# Fitting an antibody to an arginine-rich helical surface

The surface this antibody covers is mostly helical, with a cluster of arginines, an aromatic patch and scattered acidic side chains. It belongs to a Streptomyces protein of the ADP-ribosylglycohydrolase family. Every structure and effect here comes from a prediction model, with no binding measured.

Target: MADIPDSLIALERSAEVERAKLAGLTGSEYDAQRRRWRTAYDAVCAAIADRSAMTGEDRGALERSVQEAVRHTHEDPAVE

Starting antibody Fv: VH: QVQLVQSGAEVKKPGASVKVSCKAFGYTFTSHLMHWVRQAPGQGLEWVGWINPNKGITNYAQKFQGRVTMTRDTSISTAYMELSRLRSDDTAVYYCARLHFRYFALDIWGQGTMVTVSS VL: DIQMTQSPSSVSASVGDRVTIACRASESIYKDLNWYQQRPGKAPQLLIYAATSLHSGVPSRFSGSGSGTDFTLTINSLQPEDFATYYCQQDGNSPWTFGGGTKLEIK

Modelled complex:
Amino acid sequence: MADIPDSLIALERSAEVERAKLAGLTGSEYDAQRRRWRTAYDAVCAAIADRSAMTGEDRGALERSVQEAVRHTHEDPAVE
Amino acid sequence: QVQLVQSGAEVKKPGASVKVSCKAFGYTFTSHLMHWVRQAPGQGLEWVGWINPNKGITNYAQKFQGRVTMTRDTSISTAYMELSRLRSDDTAVYYCARLHFRYFALDIWGQGTMVTVSS
Amino acid sequence: DIQMTQSPSSVSASVGDRVTIACRASESIYKDLNWYQQRPGKAPQLLIYAATSLHSGVPSRFSGSGSGTDFTLTINSLQPEDFATYYCQQDGNSPWTFGGGTKLEIK
Repeated sequence: MADIPDSLIALERSAEVERAKLAGLTGSEYDAQRRRWRTAYDAVCAAIADRSAMTGEDRGALERSVQEAVRHTHEDPAVE
Repeated sequence: QVQLVQSGAEVKKPGASVKVSCKAFGYTFTSHLMHWVRQAPGQGLEWVGWINPNKGITNYAQKFQGRVTMTRDTSISTAYMELSRLRSDDTAVYYCARLHFRYFALDIWGQGTMVTVSS
Repeated sequence: DIQMTQSPSSVSASVGDRVTIACRASESIYKDLNWYQQRPGKAPQLLIYAATSLHSGVPSRFSGSGSGTDFTLTINSLQPEDFATYYCQQDGNSPWTFGGGTKLEIK
């Protein structure tokens, strides 16, 4: 049951990568990386809003589904 | 229920130190930065700094560098802020606040801890 | 440090009024601007993040606008619970800095 488009999963994964880069940073390096993270999540939020408008799905529920899809893909070692 | 519960009010003399605690409930303590913000009586809000509770890494406002120490104990989901060499203009309510990992904003605040510095 | 200038410092208004609060950054902060509401004796509460995004549970009568240096919080059709102090806050550059606050009082 593939409810979440691959493009939306890719955006969420990319944003998680940017978030992970914040670990260990401080000062101006933290500030710069935080802006990259903000930009990446803005793209996710825009895509979720577009899908919510198209499908009628609740934004919060869709956000959770996208997050779960990224974790599920990460934790599934078997690929066809 | 997500909440932050802070230690009680403190009265200190100039030159002393104070350590304020902030215990987290209802969320994964190590997944969010913890910020500290203070508010002098009748005044606005002033950012003190943050701690990454997973790594223990801190970032302080330059004004407090050398006087503030932020620590945590992950086993009891508690963050601490210690401010040394207190002076009368450190009198303020001190808040802890959680940074939401997705929205990057302070979405949950503690109730505040009043620290009074007087001779 | 980025200075945040908030105006007016106080405003008197009636229930049902439309109120606009301005916030100006001393240099561009893109859209790294949050708004908080603080009721007397209480901790601040998040209203708006990233200049325009309503936090969960915030009524739609609140809206934020702006980018760069000039930002606005608008409250349409004031309700009794809206009488509080409002703060803008930039989170683009360390140290994070707050505006001086706008006290919204009942007329």

Numbering runs sequentially along each chain. Initially, light-chain D32 and D91 form salt bridges within the target's R34, R35 and R38 cluster. Heavy-chain F104 rests against target Y30, R34 and W37, while heavy-chain R102 pairs with target E12. Each variant is built on and compared with the incumbent, the best design so far.

## Heavy-chain R102K + light-chain A50L + D91T

Q: Can lysine replace arginine while the light chain loses an acid?

A: The variant ranks lower. Heavy-chain R102 and light-chain D91 both supplied salt bridges, which may be missed, but the new placement is too uncertain to tell.

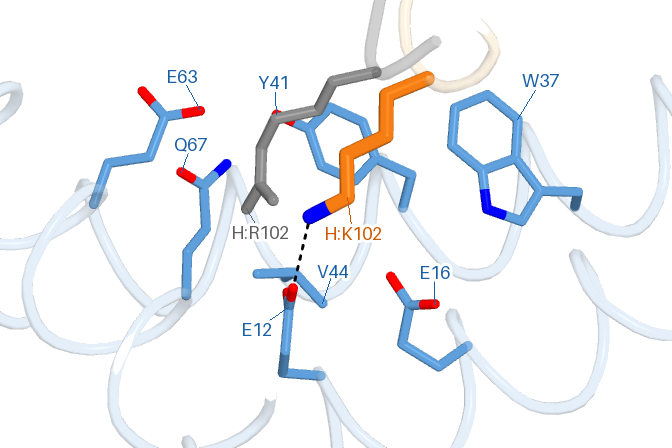
Heavy-chain R102K near target E12, Y41 and Q67, with the old side chain gray, the new orange and target residues blue. Throughout, dashed lines are the polar contacts of just the one model drawn; some don't hold up in repeat predictions, and the text doesn't count them.

## Heavy-chain R102M + light-chain D91Y + N93Y

Q: What if both charged positions become neutral?

A: Predicted affinity decreases sharply. No reliable arrangement emerges, but methionine and tyrosine cannot reproduce the salt bridges to target E12, R34 and R38.

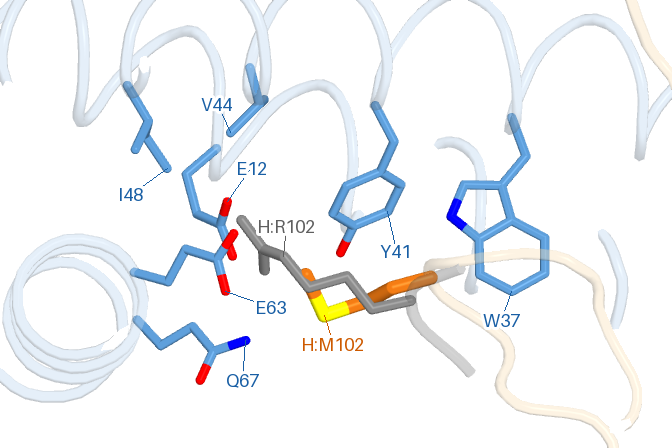
Heavy-chain R102M, overlaid on the incumbent's pose, near target E12 and Y41.

## Heavy-chain K55I + I57V + light-chain G92E

Q: How do two branched side chains and a glutamate fare?

A: They are predicted to impair binding. The heavy-chain residues bordered target A23 and G24, and light-chain G92 made a backbone hydrogen bond to target R35. An uncertain model leaves the loss unexplained.

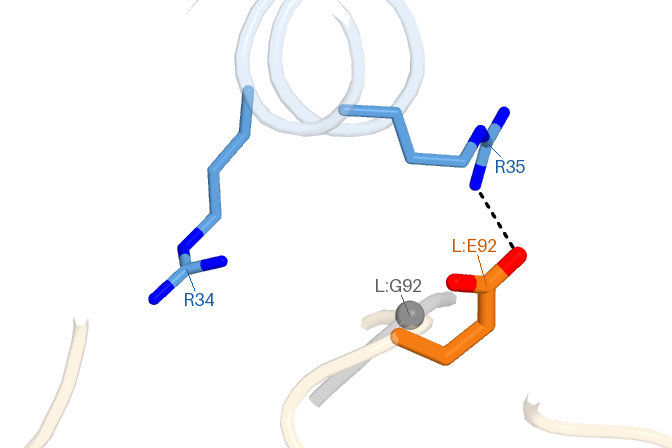
Light-chain G92E beside target R34 and R35.

## Heavy-chain R102D + F104R + light-chain G92E

Q: What does rearranging the charges do?

A: It is predicted to be severely damaging. The geometry is unresolved, but repulsion is plausible: aspartate replaces the partner of target E12, and arginine replaces a ring beside target R34.

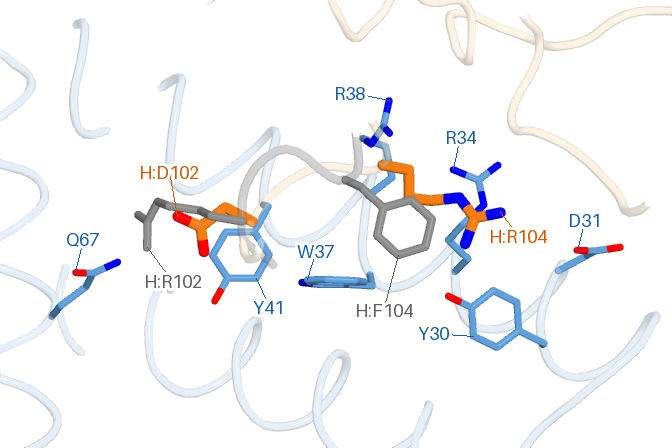
Heavy-chain R102D + F104R, overlaid on the incumbent's pose, near target R34, W37 and Y41.

## Heavy-chain R102K + light-chain N93L

Q: How does lysine do with a different companion change?

A: This pair ranks lower, with no dependable placement. Light-chain N93 only grazed target D31 and R35, so suspicion falls on losing arginine's flat group, which lay against target Y41 and Q67.

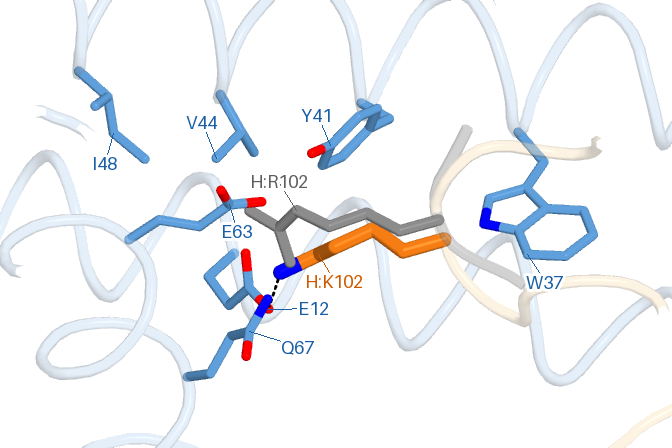
Heavy-chain R102K near target E12, Y41 and E63.

## Heavy-chain F101W + R102E

Q: What follows from a larger ring beside a reversed charge?

A: The changes are predicted to diminish binding. Heavy-chain F101 leaned on target R19, and glutamate could repel target E12, though the new contacts cannot be trusted.

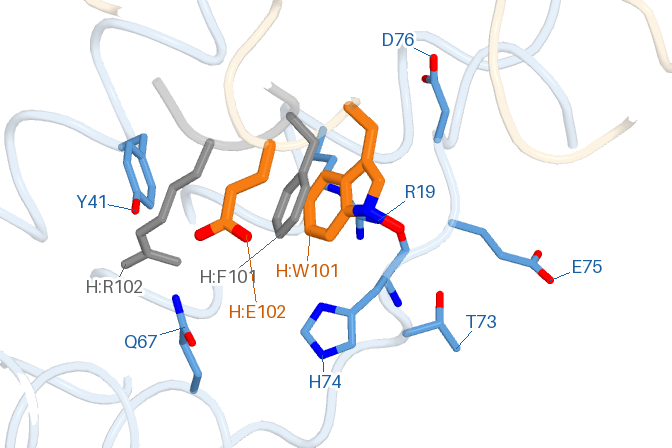
Heavy-chain F101W + R102E with target R19, Y41 and Q67.

## Heavy-chain R102K + light-chain D32K

Q: What does a new lysine in each chain bring?

A: The variant ranks far lower. Light-chain D32 paired with target R34, R35 and R38. Lysine probably turns that attraction into repulsion, although the modelled complex is unreliable.

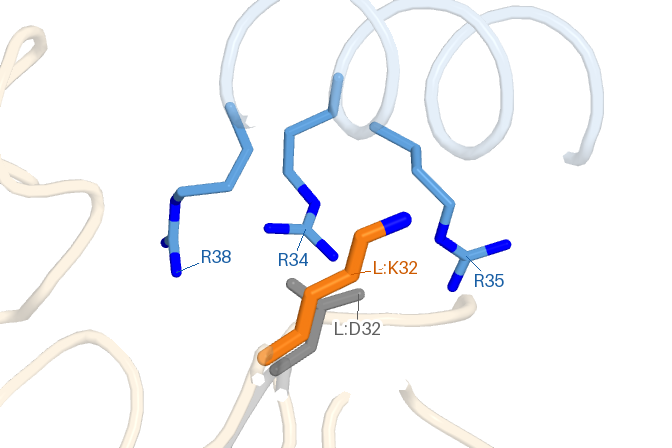
Light-chain D32K, overlaid on the incumbent's pose, near target R34, R35 and R38.

## Heavy-chain L33Y + W50M

Q: Can the aromatic ring move between these positions?

A: The exchange is predicted to be tolerated, and the incumbent stays. Methionine keeps tryptophan's contact with target Y30, while tyrosine meets it more loosely than leucine did. The antibody shifts, and light-chain D32 loses its salt bridge to target R34.

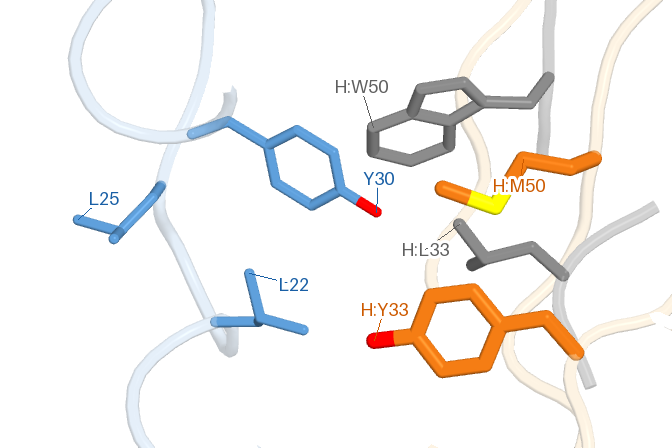
Heavy-chain L33Y + W50M near target L22 and Y30.

## Heavy-chain L33V + Y103H + light-chain K31A

Q: What happens when three side chains shrink?

A: Predicted affinity decreases steeply, and the placement becomes doubtful. Alanine cannot keep lysine's salt bridge to target D42. The heavy-chain changes may also disturb packing against target Y30 and hydrogen bonding to E63.

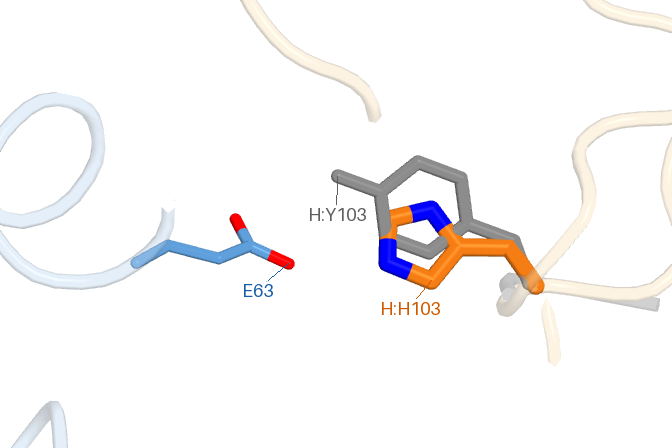
Heavy-chain Y103H with target E63.

## Heavy-chain L33E + N54K + K55I

Q: What comes of redistributing charge across the first two heavy-chain loops?

A: This is predicted to improve binding and becomes the incumbent. Heavy-chain E33 hydrogen-bonds to target Y30, where leucine only packed, and heavy-chain I55 settles against the nonpolar target A23. Either could help, whereas heavy-chain K54 makes no lasting contact. Light-chain S94 loses a hydrogen bond to target D31.

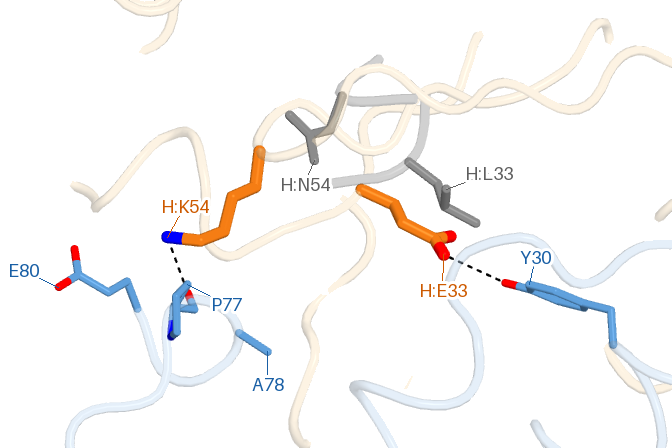
Heavy-chain L33E + N54K with target Y30 and E80.

## Heavy-chain S31D + R102F + light-chain Y30K

Q: Can a ring stand in for arginine in this combination?

A: The variant ranks lower. Phenylalanine packs broadly, including against target Y41 and V44, but forfeits the E12 salt bridge. Heavy-chain D31 trades a backbone hydrogen bond to target R19 for a salt bridge with R71, and light-chain K30 finds no steady partner. The new contacts apparently fail to compensate.

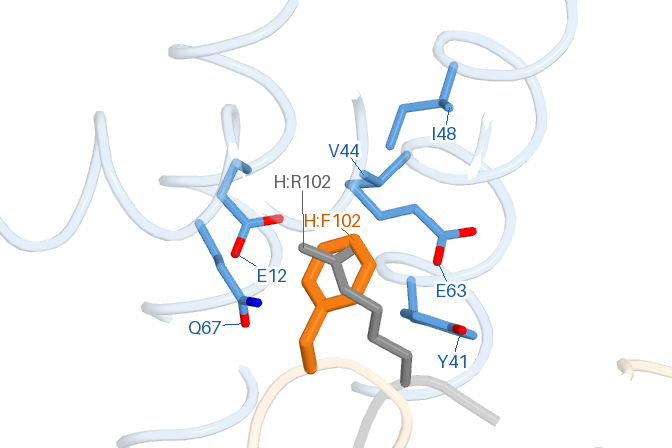
Heavy-chain R102F among target E12, Y41 and V44.

## Light-chain Y30W + W96L

Q: Does relocating a tryptophan matter?

A: Predicted affinity is about unchanged, so the incumbent remains. Light-chain W30 gains contact with target D42, while light-chain L96 gives up packing against target R34, perhaps an even trade.

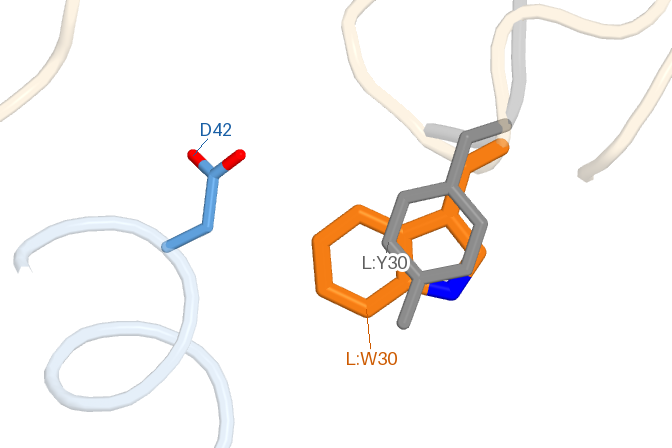
Light-chain Y30W near target D42, with the incumbent overlaid on the new pose.

## Heavy-chain R102M + F104D + light-chain N34E

Q: How do two more acids and a methionine fare?

A: They are predicted to impair binding, with no clear docking. Heavy-chain F104 lay against target R34, W37 and R38. Extra negative charge probably cannot repay losing that ring and the salt bridge to target E12.

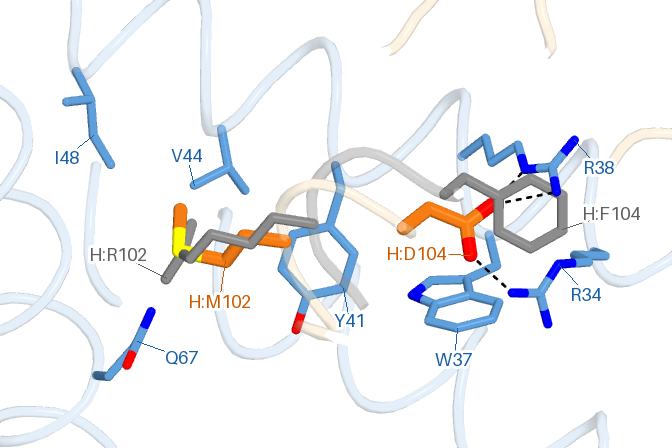
Heavy-chain R102M + F104D near target R34, W37 and Y41.

## Heavy-chain L99M + light-chain G92D

Q: What do a flexible side chain and an aspartate contribute?

A: The variant ranks about level and is not kept. Methionine meets target W37 as leucine did. Aspartate adds a salt bridge to target R35, with no evident net benefit.

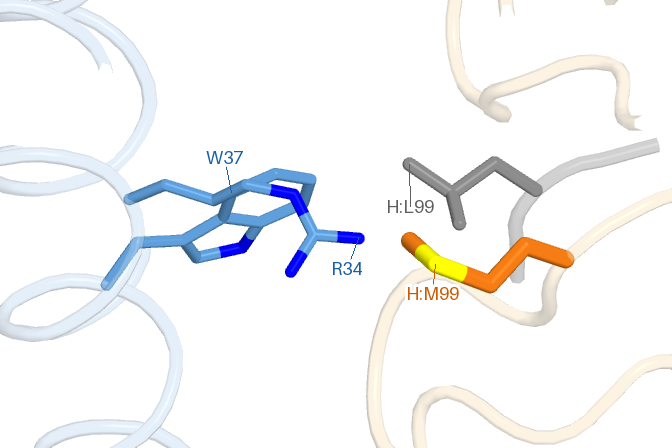
Heavy-chain L99M beside target R34 and W37.

## Light-chain D91V + G92E

Q: What if the acid moves one position along?

A: The pair is predicted to boost binding and becomes the incumbent. Valine drops the salt bridges to target R34 and R38 but keeps the backbone hydrogen bond to R34. Glutamate engages target R34 and R35 through both charge and backbone.

The antibody also shifts: target E63 pairs with heavy-chain R102 and loses its hydrogen bond to heavy-chain Y103. Since light-chain G92E also appeared in losing variants, the combination probably matters.

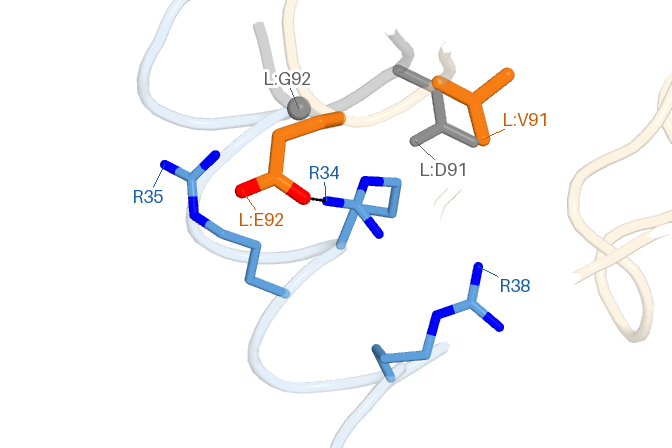
Light-chain D91V + G92E with target R34, R35 and R38.

## Heavy-chain T28V + N52Y + light-chain N93G

Q: What happens when three small polar residues are replaced?

A: The variant ranks far lower. Valine and tyrosine gain contacts with target E80 and A23, but glycine loses asparagine's hydrogen bond to target R35. Neighbouring light-chain E92 and S94 also lose hydrogen bonds, suggesting that glycine loosens this loop.

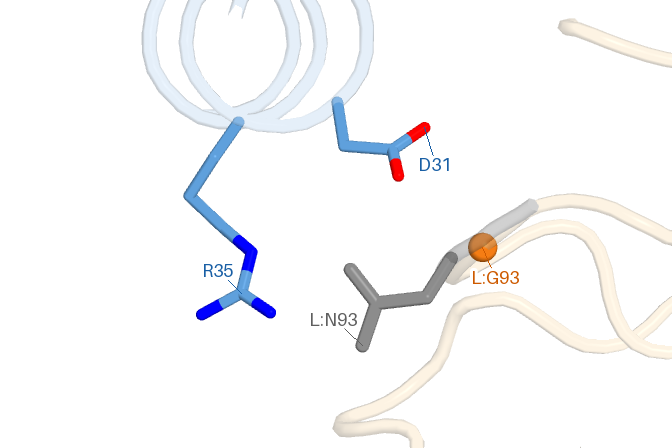
Light-chain N93G near target D31 and R35.

## Heavy-chain I57V + light-chain D32E

Q: What does one carbon fewer here and one more there achieve?

A: Predicted affinity increases, making this the incumbent. Glutamate retains the salt bridges to target R34 and R38 and now packs against both, plausibly through its longer reach. Valine eases off target G24, while heavy-chain I55 regains contact with target A23. Neither change is tested alone.

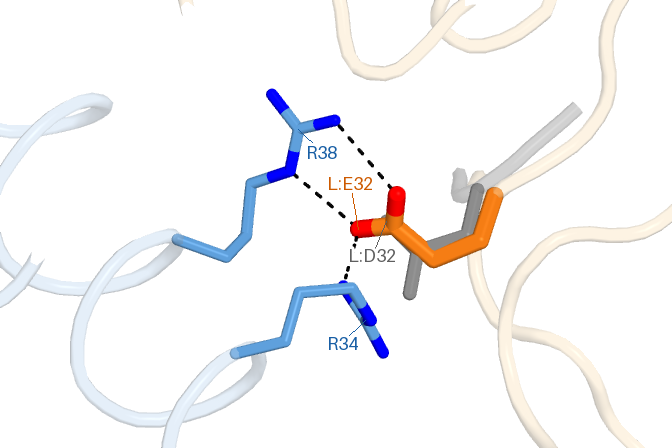
Light-chain D32E beside target R34 and R38.

## Heavy-chain S31D + Y103Q + light-chain Y30S

Q: Do positions with little direct contact matter?

A: These changes are predicted to diminish binding. All three positions touch the target faintly at most, before and after. The cost may be indirect, as heavy-chain N59 and F101 lose packing against target T26 and L22, respectively.

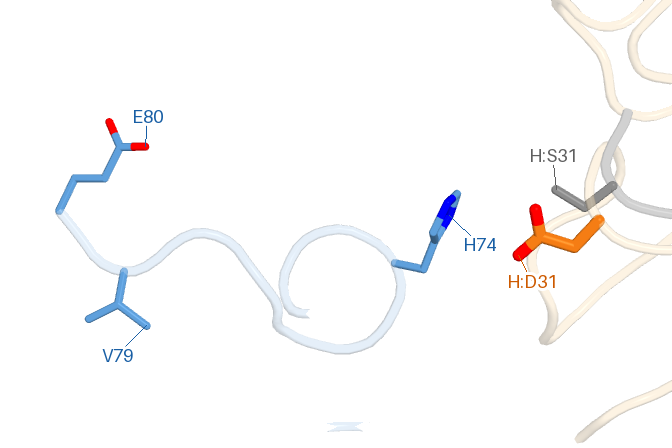
Heavy-chain S31D with target H74, V79 and E80.

## What this target wants

The best design carries heavy-chain L33E + N54K + K55I + I57V and light-chain D32E + D91V + G92E. It ranks far higher than the start, with moderate confidence in its predicted interface.

Final design: VH: QVQLVQSGAEVKKPGASVKVSCKAFGYTFTSHEMHWVRQAPGQGLEWVGWINPKIGVTNYAQKFQGRVTMTRDTSISTAYMELSRLRSDDTAVYYCARLHFRYFALDIWGQGTMVTVSS VL: DIQMTQSPSSVSASVGDRVTIACRASESIYKELNWYQQRPGKAPQLLIYAATSLHSGVPSRFSGSGSGTDFTLTINSLQPEDFATYYCQQVENSPWTFGGGTKLEIK

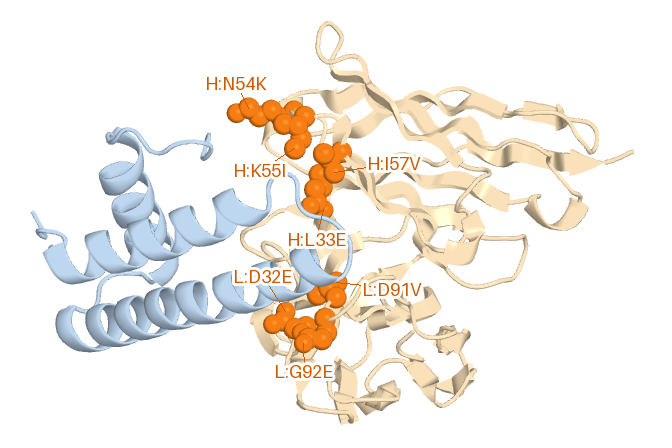
The final complex, with the target pale blue, the antibody pale orange and changed side chains as orange spheres.

The predictions favor glutamates at light-chain 32 and 92, facing target R34, R35 and R38, alongside valine at light-chain 91. They also favor keeping light-chain N93 and S94 for hydrogen bonds to target R35 and D31, and light-chain K31 opposite target D42.

Heavy-chain F101, F104 and W50 supply aromatic packing around target L22, Y30 and W37. Heavy-chain E33 offers target Y30 a hydrogen bond, and heavy-chain I55 gives target A23 a nonpolar partner. Heavy-chain R102 bridges target E12 and E63, and every variant replacing it ranks lower, though always with other changes present.

The predictions argue against a positive charge at light-chain 32, a charged replacement for heavy-chain F104, and glycine at light-chain 93. Because the changes all came in groups, these preferences are best read as support for combinations.